Nanobody substitutions against Bacillus subtilis YrdA

The nanobody covers a long loop on YrdA, an uncharacterized Bacillus subtilis protein, together with parts of the neighbouring helices. This surface mixes aromatic rings, acidic side chains and exposed backbone. Every structure and outcome here is computed, and none comes from a measurement.

Target sequence: MFQTLDHFLKSWEFEADATQKLLNSLTDESLKQEITSQNWTLGRIAWHTVAAIGIITSNTDLTFQAPAEDYPVPTSAQFIADSYHQASNAFVQALKTQWTDHTLQERINFIGQQMPNGSLLMFLIQHQNHHRGQMTVLMRQAGLTVPGIYGPAKEEWAKFGLEAPKM

Starting nanobody: EVQLVESGGGLVQPGGSLTLSCAASGSTFSSFVMAWYRQAPGKKRELVAGITPNGTADYMDSVKGRFTISRDNAKNSVYLQMNSLRAEDTAVYYCAAFGGRYNSGGRSYSYWGQGTLVTVSS

A model of the two together, with the target as the first chain:
């Protein structure tokens, strides 16, 4: 659980930048990528990741403007990426103006479980990370170059003057 | 709360052009995703085009290259320029706003206009 807003905001800056990098790498054609017709497409997962900022935090008293998931999955990758940028910025500004460190200890109901707001914010990061994992696999299947998140991607090691780790 | 009023519908020949306008009042228009939907008789309402607050557009495949969505945040207005119109474009066109505040209770809000009829007929 996050104990201060500053610790969360610093972590969110990194995690949101990671999500934004993946979304900025999508193409309109790649949005159709799927494992099977019975699974979410890359575009559906990406759009869900955008909308999840608002959906998850709606269990708190935080208020901000964010895209609704009931808007259809966009066909434009840029639309998805811009929507994420705007939702993340609105979320960050809402935290800075509406919450304090004490607010992180206040309890809310999430899926029938009582938890502090600080735990819900950790869940939001974990949820974003979960869907980034799904997206990176589908992006590779779609033939996209995948940017590094928690370390260099295979293609990035040369930029640092190093050899990629062996498979 | 947002009210949306569409205008500019009418009768047009195939291959013709028409501009739809949507005027918004009463709220923070500049923060909404704005969209045009249409509904032909006996069919489900479908998204035609959407536009983010900063002007990034999204289109259904059948209208790409023919329709252009735009917005003027200073005038609280959204537009749909329709070129190369076809009989299949005949529908009631609705302006919609998506967004609103997330708060306790978890609801984002969508707002809808009353619609404007576009008829494409020779």
């Amino acid at each position: 659980m996050f104990q201060t807003l500053d610790h969360f905001l610093k972590s969110w800056e990194f995690e949101a930048d990671a999500t934004q990098k993946l979304l900025n790498s999508l193409t309109d054609e790649s949005l159709k990528q799927e494992i099977t017709s019975q699974n979410w497409t890359l575009g559906r997962i990406a759009w869900h990741t955008v909308a999840a900022i608002g959906i998850i935090t709606s269990n708190t008293d935080l208020t901000f403007q964010a895209p609704a998931e009931d808007y259809p999955v966009p066909t434009s990758a840029q639309f998805i990426a811009d929507s994420y940028h705007q939702a993340s910025n609105a979320f960050v500004q809402a935290l800075k103006t509406q919450w304090t460190d004490h607010t992180l200890q206040e309890r809310i109901n999430f899926i029938g479980q009582q938890m502090p707001n600080g735990s819900l914010l950790m869940f939001l990061i974990q949820h974003q990370n979960h869907h980034r994992g799904q997206m990176t696999v589908l992006m590779r299947q779609a033939g996209l170059t995948v940017p590094g998140i928690y370390g260099p991607a295979k293609e990035e090691w040369a930029k640092f003057g190093l050899e990629a780790p062996k498979m | 709360e947002v009210q949306l009023v569409e205008s500019g519908g009418g009768l047009v020949q195939p291959g013709g052009s028409l501009t739809l306008s949507c005027a918004a009042s009463g709220s923070t228009f500049s923060s909404f995703v704005m969209a045009w939907y249409r509904q032909a008789p006996g069919k489900k309402r479908e998204l035609v085009a959407g536009i983010t607050p900063n002007g990034t557009a999204d289109y259904m495949d059948s209208v790409k290259g023919r329709f252009t969505i735009s917005r003027d945040n200073a005038k609280n207005s959204v537009y749909l320029q329709m070129n190369s119109l076809r009989a299949e474009d005949t529908a009631v066109y609705y302006c919609a706003a998506f967004g609103g505040r997330y708060n306790s209770g978890g609801r984002s809000y969508s707002y809808w206009g009353q619609g404007t009829l576009v008829t494409v007929s020779s």

Residues are numbered sequentially along each chain, not by an antibody scheme. Each round makes substitutions in the incumbent, the best nanobody so far, whose binding loops are CDR1, CDR2 and CDR3.

What does Thr52Trp+Gly99Tyr+Gly100Tyr+Gly106Tyr do, when Thr52 rests on target Phe79, the Gly100 backbone hydrogen-bonds to target Gln65 and the other two glycines make little contact? Predicted affinity is far lower. Trp52 reaches target Pro67 and Gln86 and each tyrosine finds contacts, but binder Val33 leaves target Tyr71 and Phe79. The bulk may pry that patch open.

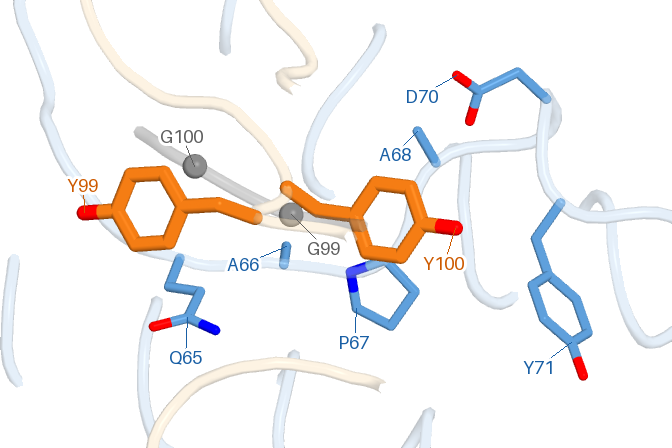
Gly100Tyr and Gly99Tyr near target Gln65 to Ala68, with old side chains gray, new ones orange and target residues blue. Dashes in these pictures mark polar contacts in a single prediction; only those that persist from model to model count as bonds in the text.

How does Asn103Ser+Gly106Leu fare, with Asn103 against target Thr63 and Gly106 grazing target Ser58? The modelled interaction is essentially unchanged, so the incumbent stays. Ser103 hydrogen-bonds to Thr63, while Leu106 remains peripheral.

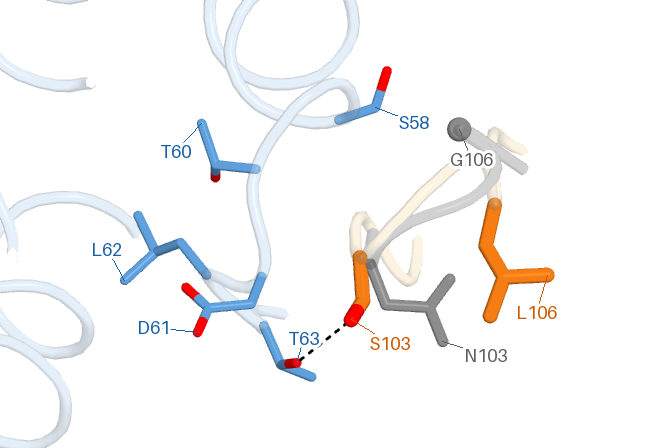
Asn103Ser and Gly106Leu near target Ser58 and Thr63.

What about Phe32Leu+Gly50Tyr+Phe98Met+Arg101Met, where only Phe98 has a substantial contact, with target Tyr71? The modelled interaction gets far weaker. No reliable binding arrangement emerges, so contacts cannot explain it, though tyrosine may not fit where Gly50 lies beside target Tyr71 and Phe79.

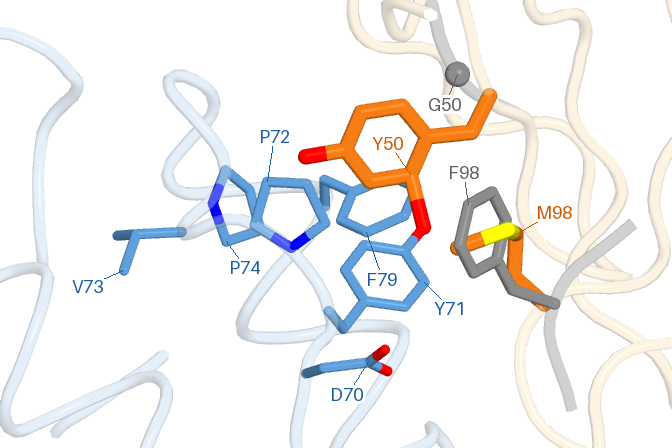
Gly50Tyr and Phe98Met near target Asp70, Tyr71 and Phe79.

What follows from Gly50Tyr+Asn54Tyr+Tyr102Lys, given that Asn54 hydrogen-bonds to target Gln86 and Tyr102 lies against target Gly54, Ser58 and Ala66? Predicted affinity is much lower, and again the nanobody cannot be placed reliably. The shared Gly50Tyr is a suspect, but is not isolated.

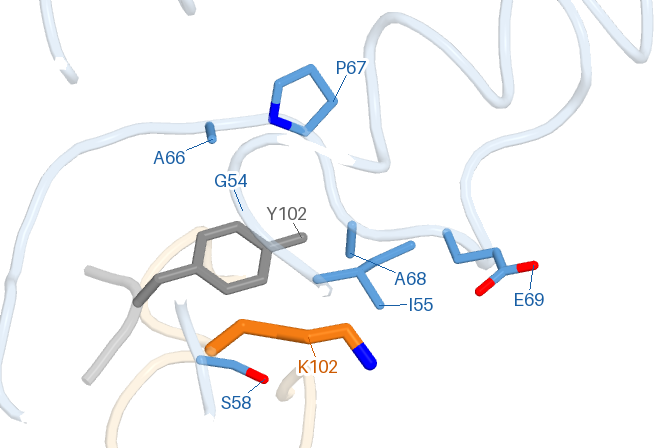
Tyr102Lys near target Gly54, Ser58 and Ala66.

What happens with Thr56Ser+Gly100Ser+Ser104Arg, where Thr56 touches target Gln78, Phe79 and Asp82, and the others hydrogen-bond to target Gln65 and Thr60? Predicted affinity is lower. Arg104 forms a salt bridge with target Glu106, but Ser56 loses Phe79, probably for want of threonine's methyl group.

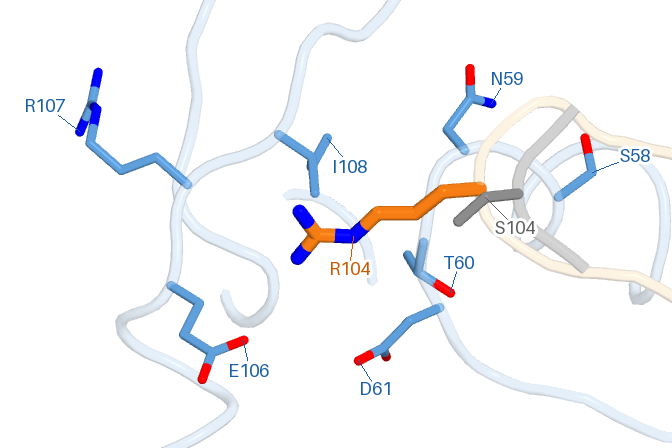
Ser104Arg near target Thr60, Asp61 and Glu106.

And Ser31Ile+Asn54Ser+Gly100Ser+Ser104Arg, which repeats two of those substitutions and also alters the partners of target Gln65 and Gln86? Predicted affinity holds about level. Ile31 still touches Gln65, and Ser54 hydrogen-bonds to target Asp82 and Gln86. Either these two compensate, or Thr56Ser accounts for the previous round's loss.

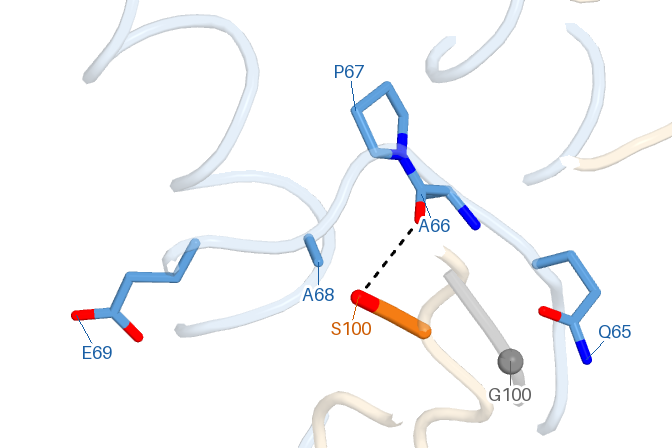
Gly100Ser near target Gln65 and Ala66.

What comes of Asn54His+Asp58Thr+Asn103Gln, where the asparagines meet target Gln86 and Thr63, and Asp58 hydrogen-bonds to target Tyr71, Thr75 and Ser76? The modelled interaction gets much weaker, with no dependable structure to inspect. Threonine probably cannot reproduce the carboxylate's network, though the other substitutions may contribute.

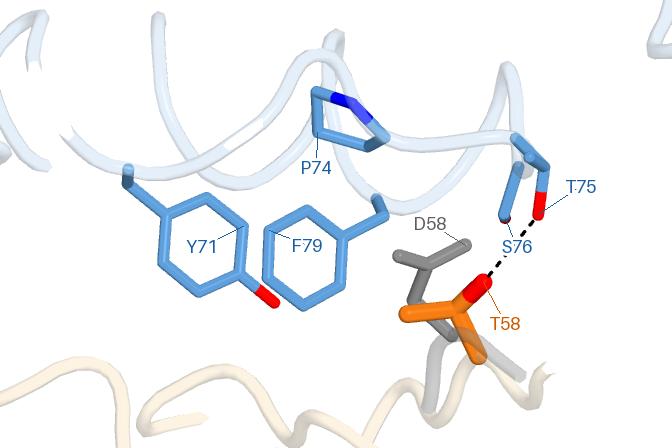
Asp58Thr near target Tyr71, Thr75 and Ser76.

How does Ser31Asn+Thr52Ile+Gly106Tyr compare, at positions beside target Gln65, Phe79 and Ser58 respectively? There is little change in predicted affinity. Ile52 adds contact with target Asp82 and Tyr106 with target Ile55, perhaps offset by losses such as the hydrogen bond from binder Asp58 to target Tyr71.

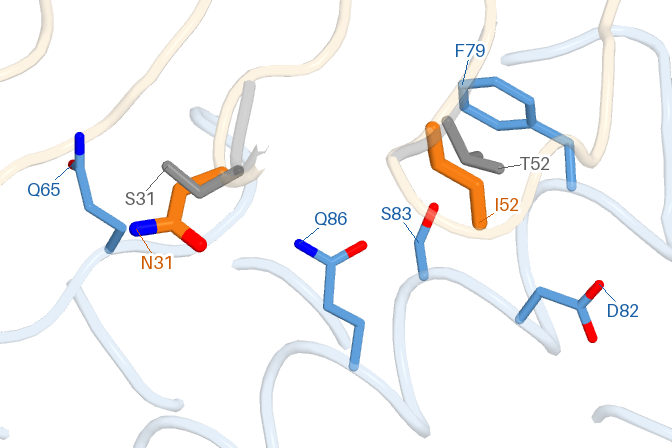
Thr52Ile and Ser31Asn near target Gln65, Phe79 and Asp82.

What of Ser31Thr+Asn54Ser+Ala57Pro+Arg101Ile, where the first two residues contact target Gln65 and Gln86 and the others only skim the surface? The modelled interaction stays much the same. Thr31 hydrogen-bonds to Gln65 and Ser54 to target Asp82 and Gln86, suggesting that extra surface bonds can do little more than replace bonds to water.

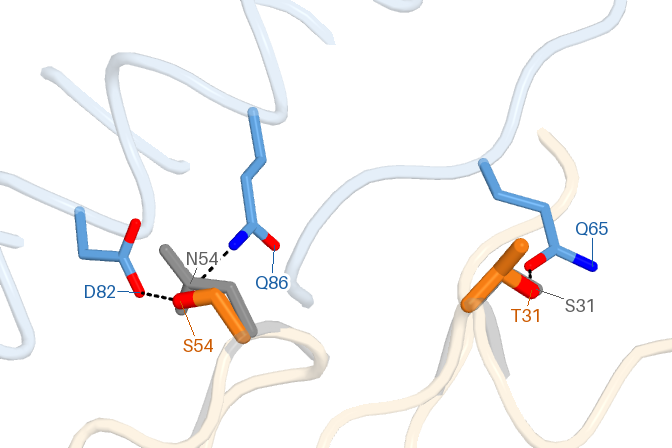
Asn54Ser and Ser31Thr near target Gln65, Asp82 and Gln86.

What is the effect of Ile51Lys+Thr56Lys+Asn103Lys+Gly106Leu, when Thr56 hydrogen-bonds to target Asp82, Asn103 touches target Thr63 and the rest make slight contact? The modelled interaction gets weaker. Lys103 moves to target Asp61, and Lys56 loses both the Asp82 bond and contact with target Phe79. No new lysine forms a salt bridge, so opposite charge alone seems insufficient.

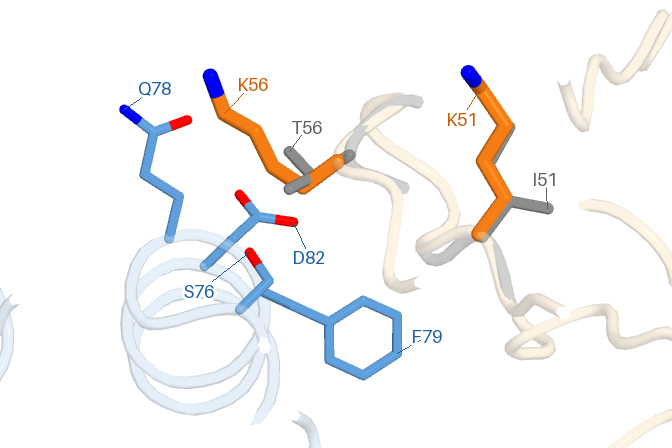
Thr56Lys and Ile51Lys near target Gln78, Phe79 and Asp82.

Where does Ser31Thr+Tyr102Leu+Ser104Asn+Gly106Gln lead, with Tyr102 against target Gly54, Ser58 and Ala66, and Ser104 bonded to target Thr60? Predicted affinity is about the same. Leu102 keeps Gly54, Ala66 and the backbone bond to target Phe64, while Asn104 and Gln106 bond to Ser58 through their backbones. An aromatic ring appears dispensable here.

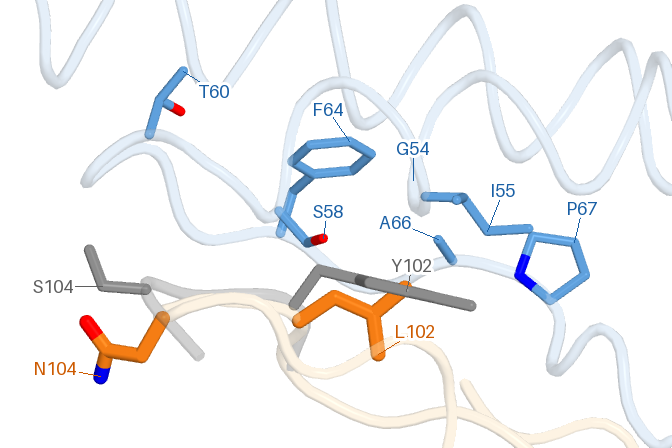
Tyr102Leu and Ser104Asn near target Gly54, Ser58 and Phe64.

What does Ser31Ile+Gly100Ser+Arg101Ile+Asn103Ser do to the residues lining target Thr63 to Gln65? Predicted affinity is lower. Ser100 bonds to the backbone of target Ala66, but farther away binder Asn54 and Thr56 lose hydrogen bonds to target Gln86 and Asp82. A loosened CDR2 may be the cause.

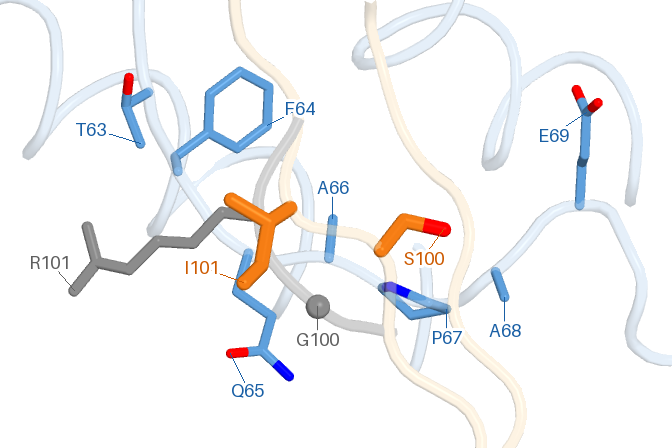
Gly100Ser and Arg101Ile near target Thr63 to Ala68.

How about Ser31Thr+Phe98His, with Ser31 touching target Gln65 and Phe98 against target Tyr71? Predicted affinity is higher, and this variant becomes the incumbent. Thr31 hydrogen-bonds to Gln65, while His98 keeps Tyr71 and joins binder Ser110 in bonding to target Asp70. A polar ring plausibly suits this aromatic and acidic pair, although neither substitution is tested alone.

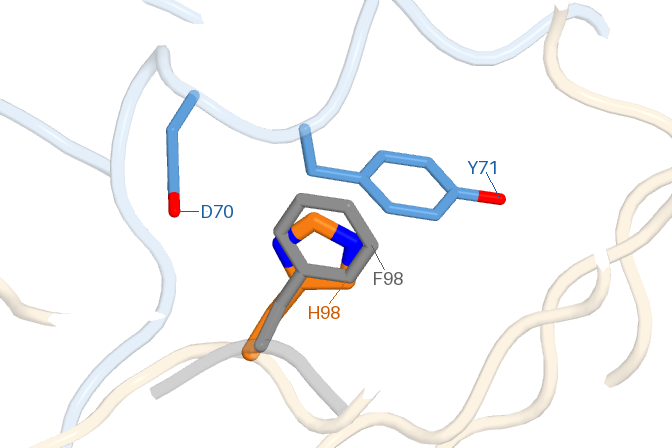
Phe98His near target Asp70 and Tyr71.

What results from Phe32Leu+Gly50Ile+Asn103Lys, when Phe32 now contacts target Gln65, Gly50 brushes target Tyr71 and Phe79, and Asn103 is marginal? The modelled interaction gets far weaker. Ile50 presses on both rings, the nanobody shifts, and Lys103 pairs with target Asp70. As in the Gly50Tyr rounds, crowding is a likely explanation.

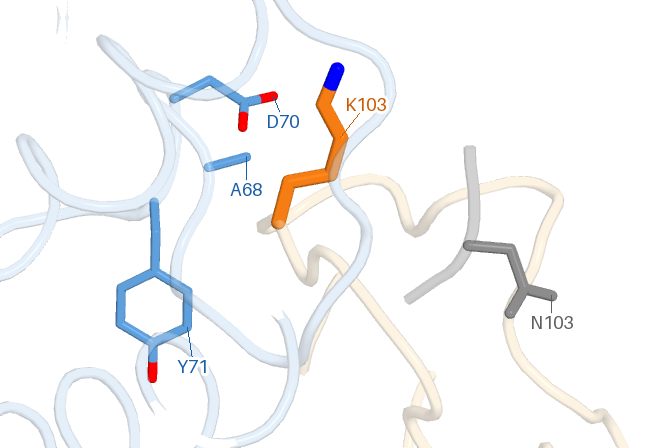
Asn103Lys near target Ala68, Asp70 and Tyr71, with the old binder overlaid on the new pose.

What does Thr52Leu+Asn54Ser bring, at the contacts with target Phe79 and Gln86? Predicted affinity hardly moves. Leu52 adds target Asp82, but Ser54 makes only slight contact and binder His98 loses its bond to target Asp70, so gains and losses may cancel.

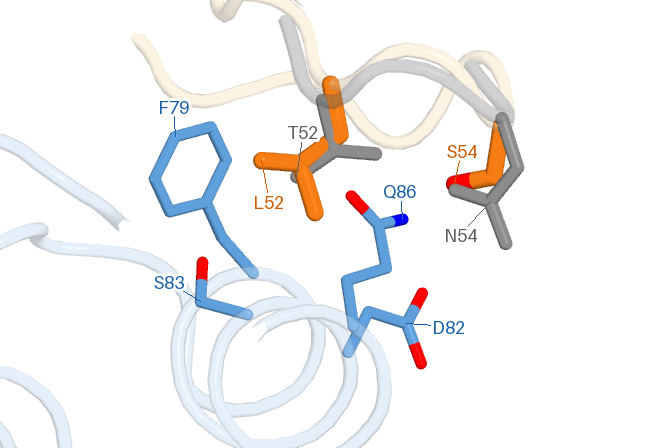
Thr52Leu and Asn54Ser near target Phe79, Asp82 and Gln86.

And Val33Thr+Thr52Leu+Asn103Gly+Ser110Thr, where Val33 touches target Tyr71 and Phe79, Thr52 touches Phe79, Asn103 is marginal and Ser110 bonds to target Asp70? The modelled interaction gets slightly stronger, and all four substitutions carry forward. Thr33 keeps Tyr71, Leu52 spans target Phe79 and Asp82, and Thr110 holds Asp70. Glycine may help CDR3 settle, since binder Gly105 and Ser108 gain bonds to the target backbone.

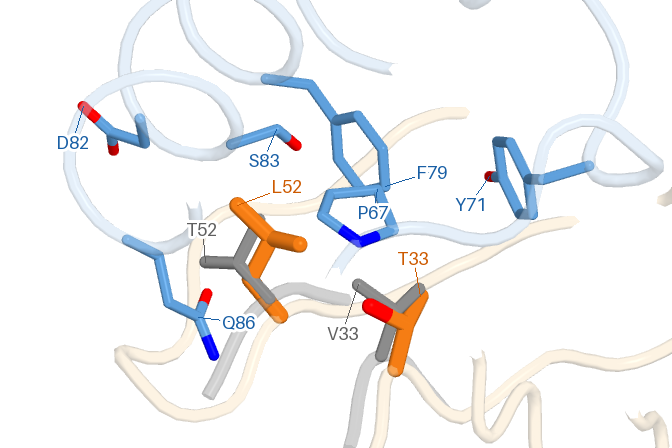
Thr52Leu and Val33Thr near target Tyr71, Phe79 and Asp82.

How does Asn54Ser+Ala57Pro+Gly99Val fare, with Asn54 now bonded to target Asp82 and the others at the fringe of contact? Predicted affinity is slightly higher, making this the incumbent. The new residues scarcely meet the target, so the effect is probably indirect: binder Thr31 regains its bond to target Gln65, and the binder Gly50 backbone bonds to target Tyr71.

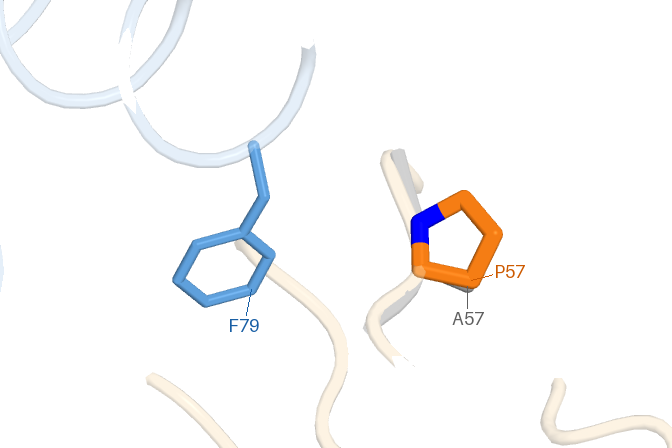
Ala57Pro near target Phe79.

What happens with Arg101Ile+Ser104Arg, where Arg101 leans on target Gln65 and Ser104 pairs with the backbone of target Ser58 and Thr60? The modelled interaction is about unchanged, and the incumbent stays. Those contacts survive and Arg104 adds target Asp61 and Thr63, suggesting that these positions tolerate different side chains.

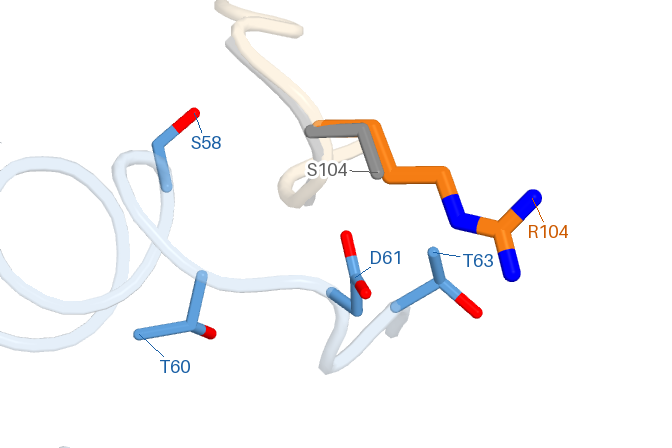
Ser104Arg near target Ser58, Thr60, Asp61 and Thr63.

The best design carries Ser31Thr+Val33Thr+Thr52Leu+Asn54Ser+Ala57Pro+Phe98His+Gly99Val+Asn103Gly+Ser110Thr. Its predicted affinity is far higher than that of the start, and its interface is modelled with confidence.

Final sequence: EVQLVESGGGLVQPGGSLTLSCAASGSTFSTFTMAWYRQAPGKKRELVAGILPSGTPDYMDSVKGRFTISRDNAKNSVYLQMNSLRAEDTAVYYCAAHVGRYGSGGRSYTYWGQGTLVTVSS

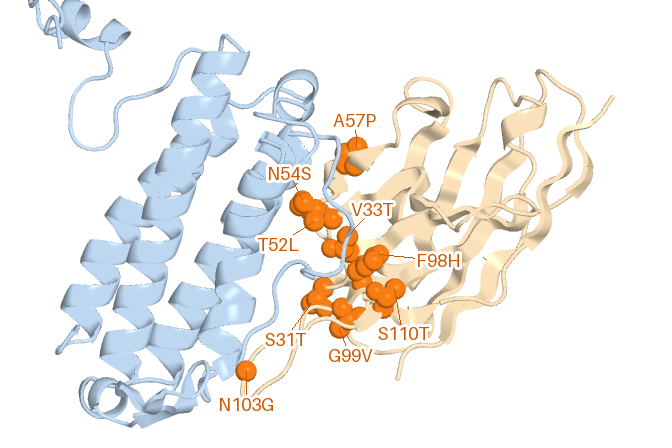
The whole final complex, with the target pale blue, the binder pale orange and side chains that differ from the start as orange spheres.

What does YrdA want from a binder? The predictions favor a close fit around target Tyr71 and Phe79, with glycine at binder position 50, a medium side chain such as leucine at 52, and Asp58 bonding to target Tyr71, Thr75 and Ser76. They favor compact polar partners for the target's acids: Thr56 for target Asp82, and His98 with a hydroxyl at 110 for target Asp70. Binder positions 100 to 106 hold on largely through their backbone and accept more variety.

Since the substitutions come in groups, the cautions are inferences. The predictions argue against bulk at binder position 50, several large aromatics added together, replacing Thr56 or Asp58, and adding lysines merely because the target surface is acidic.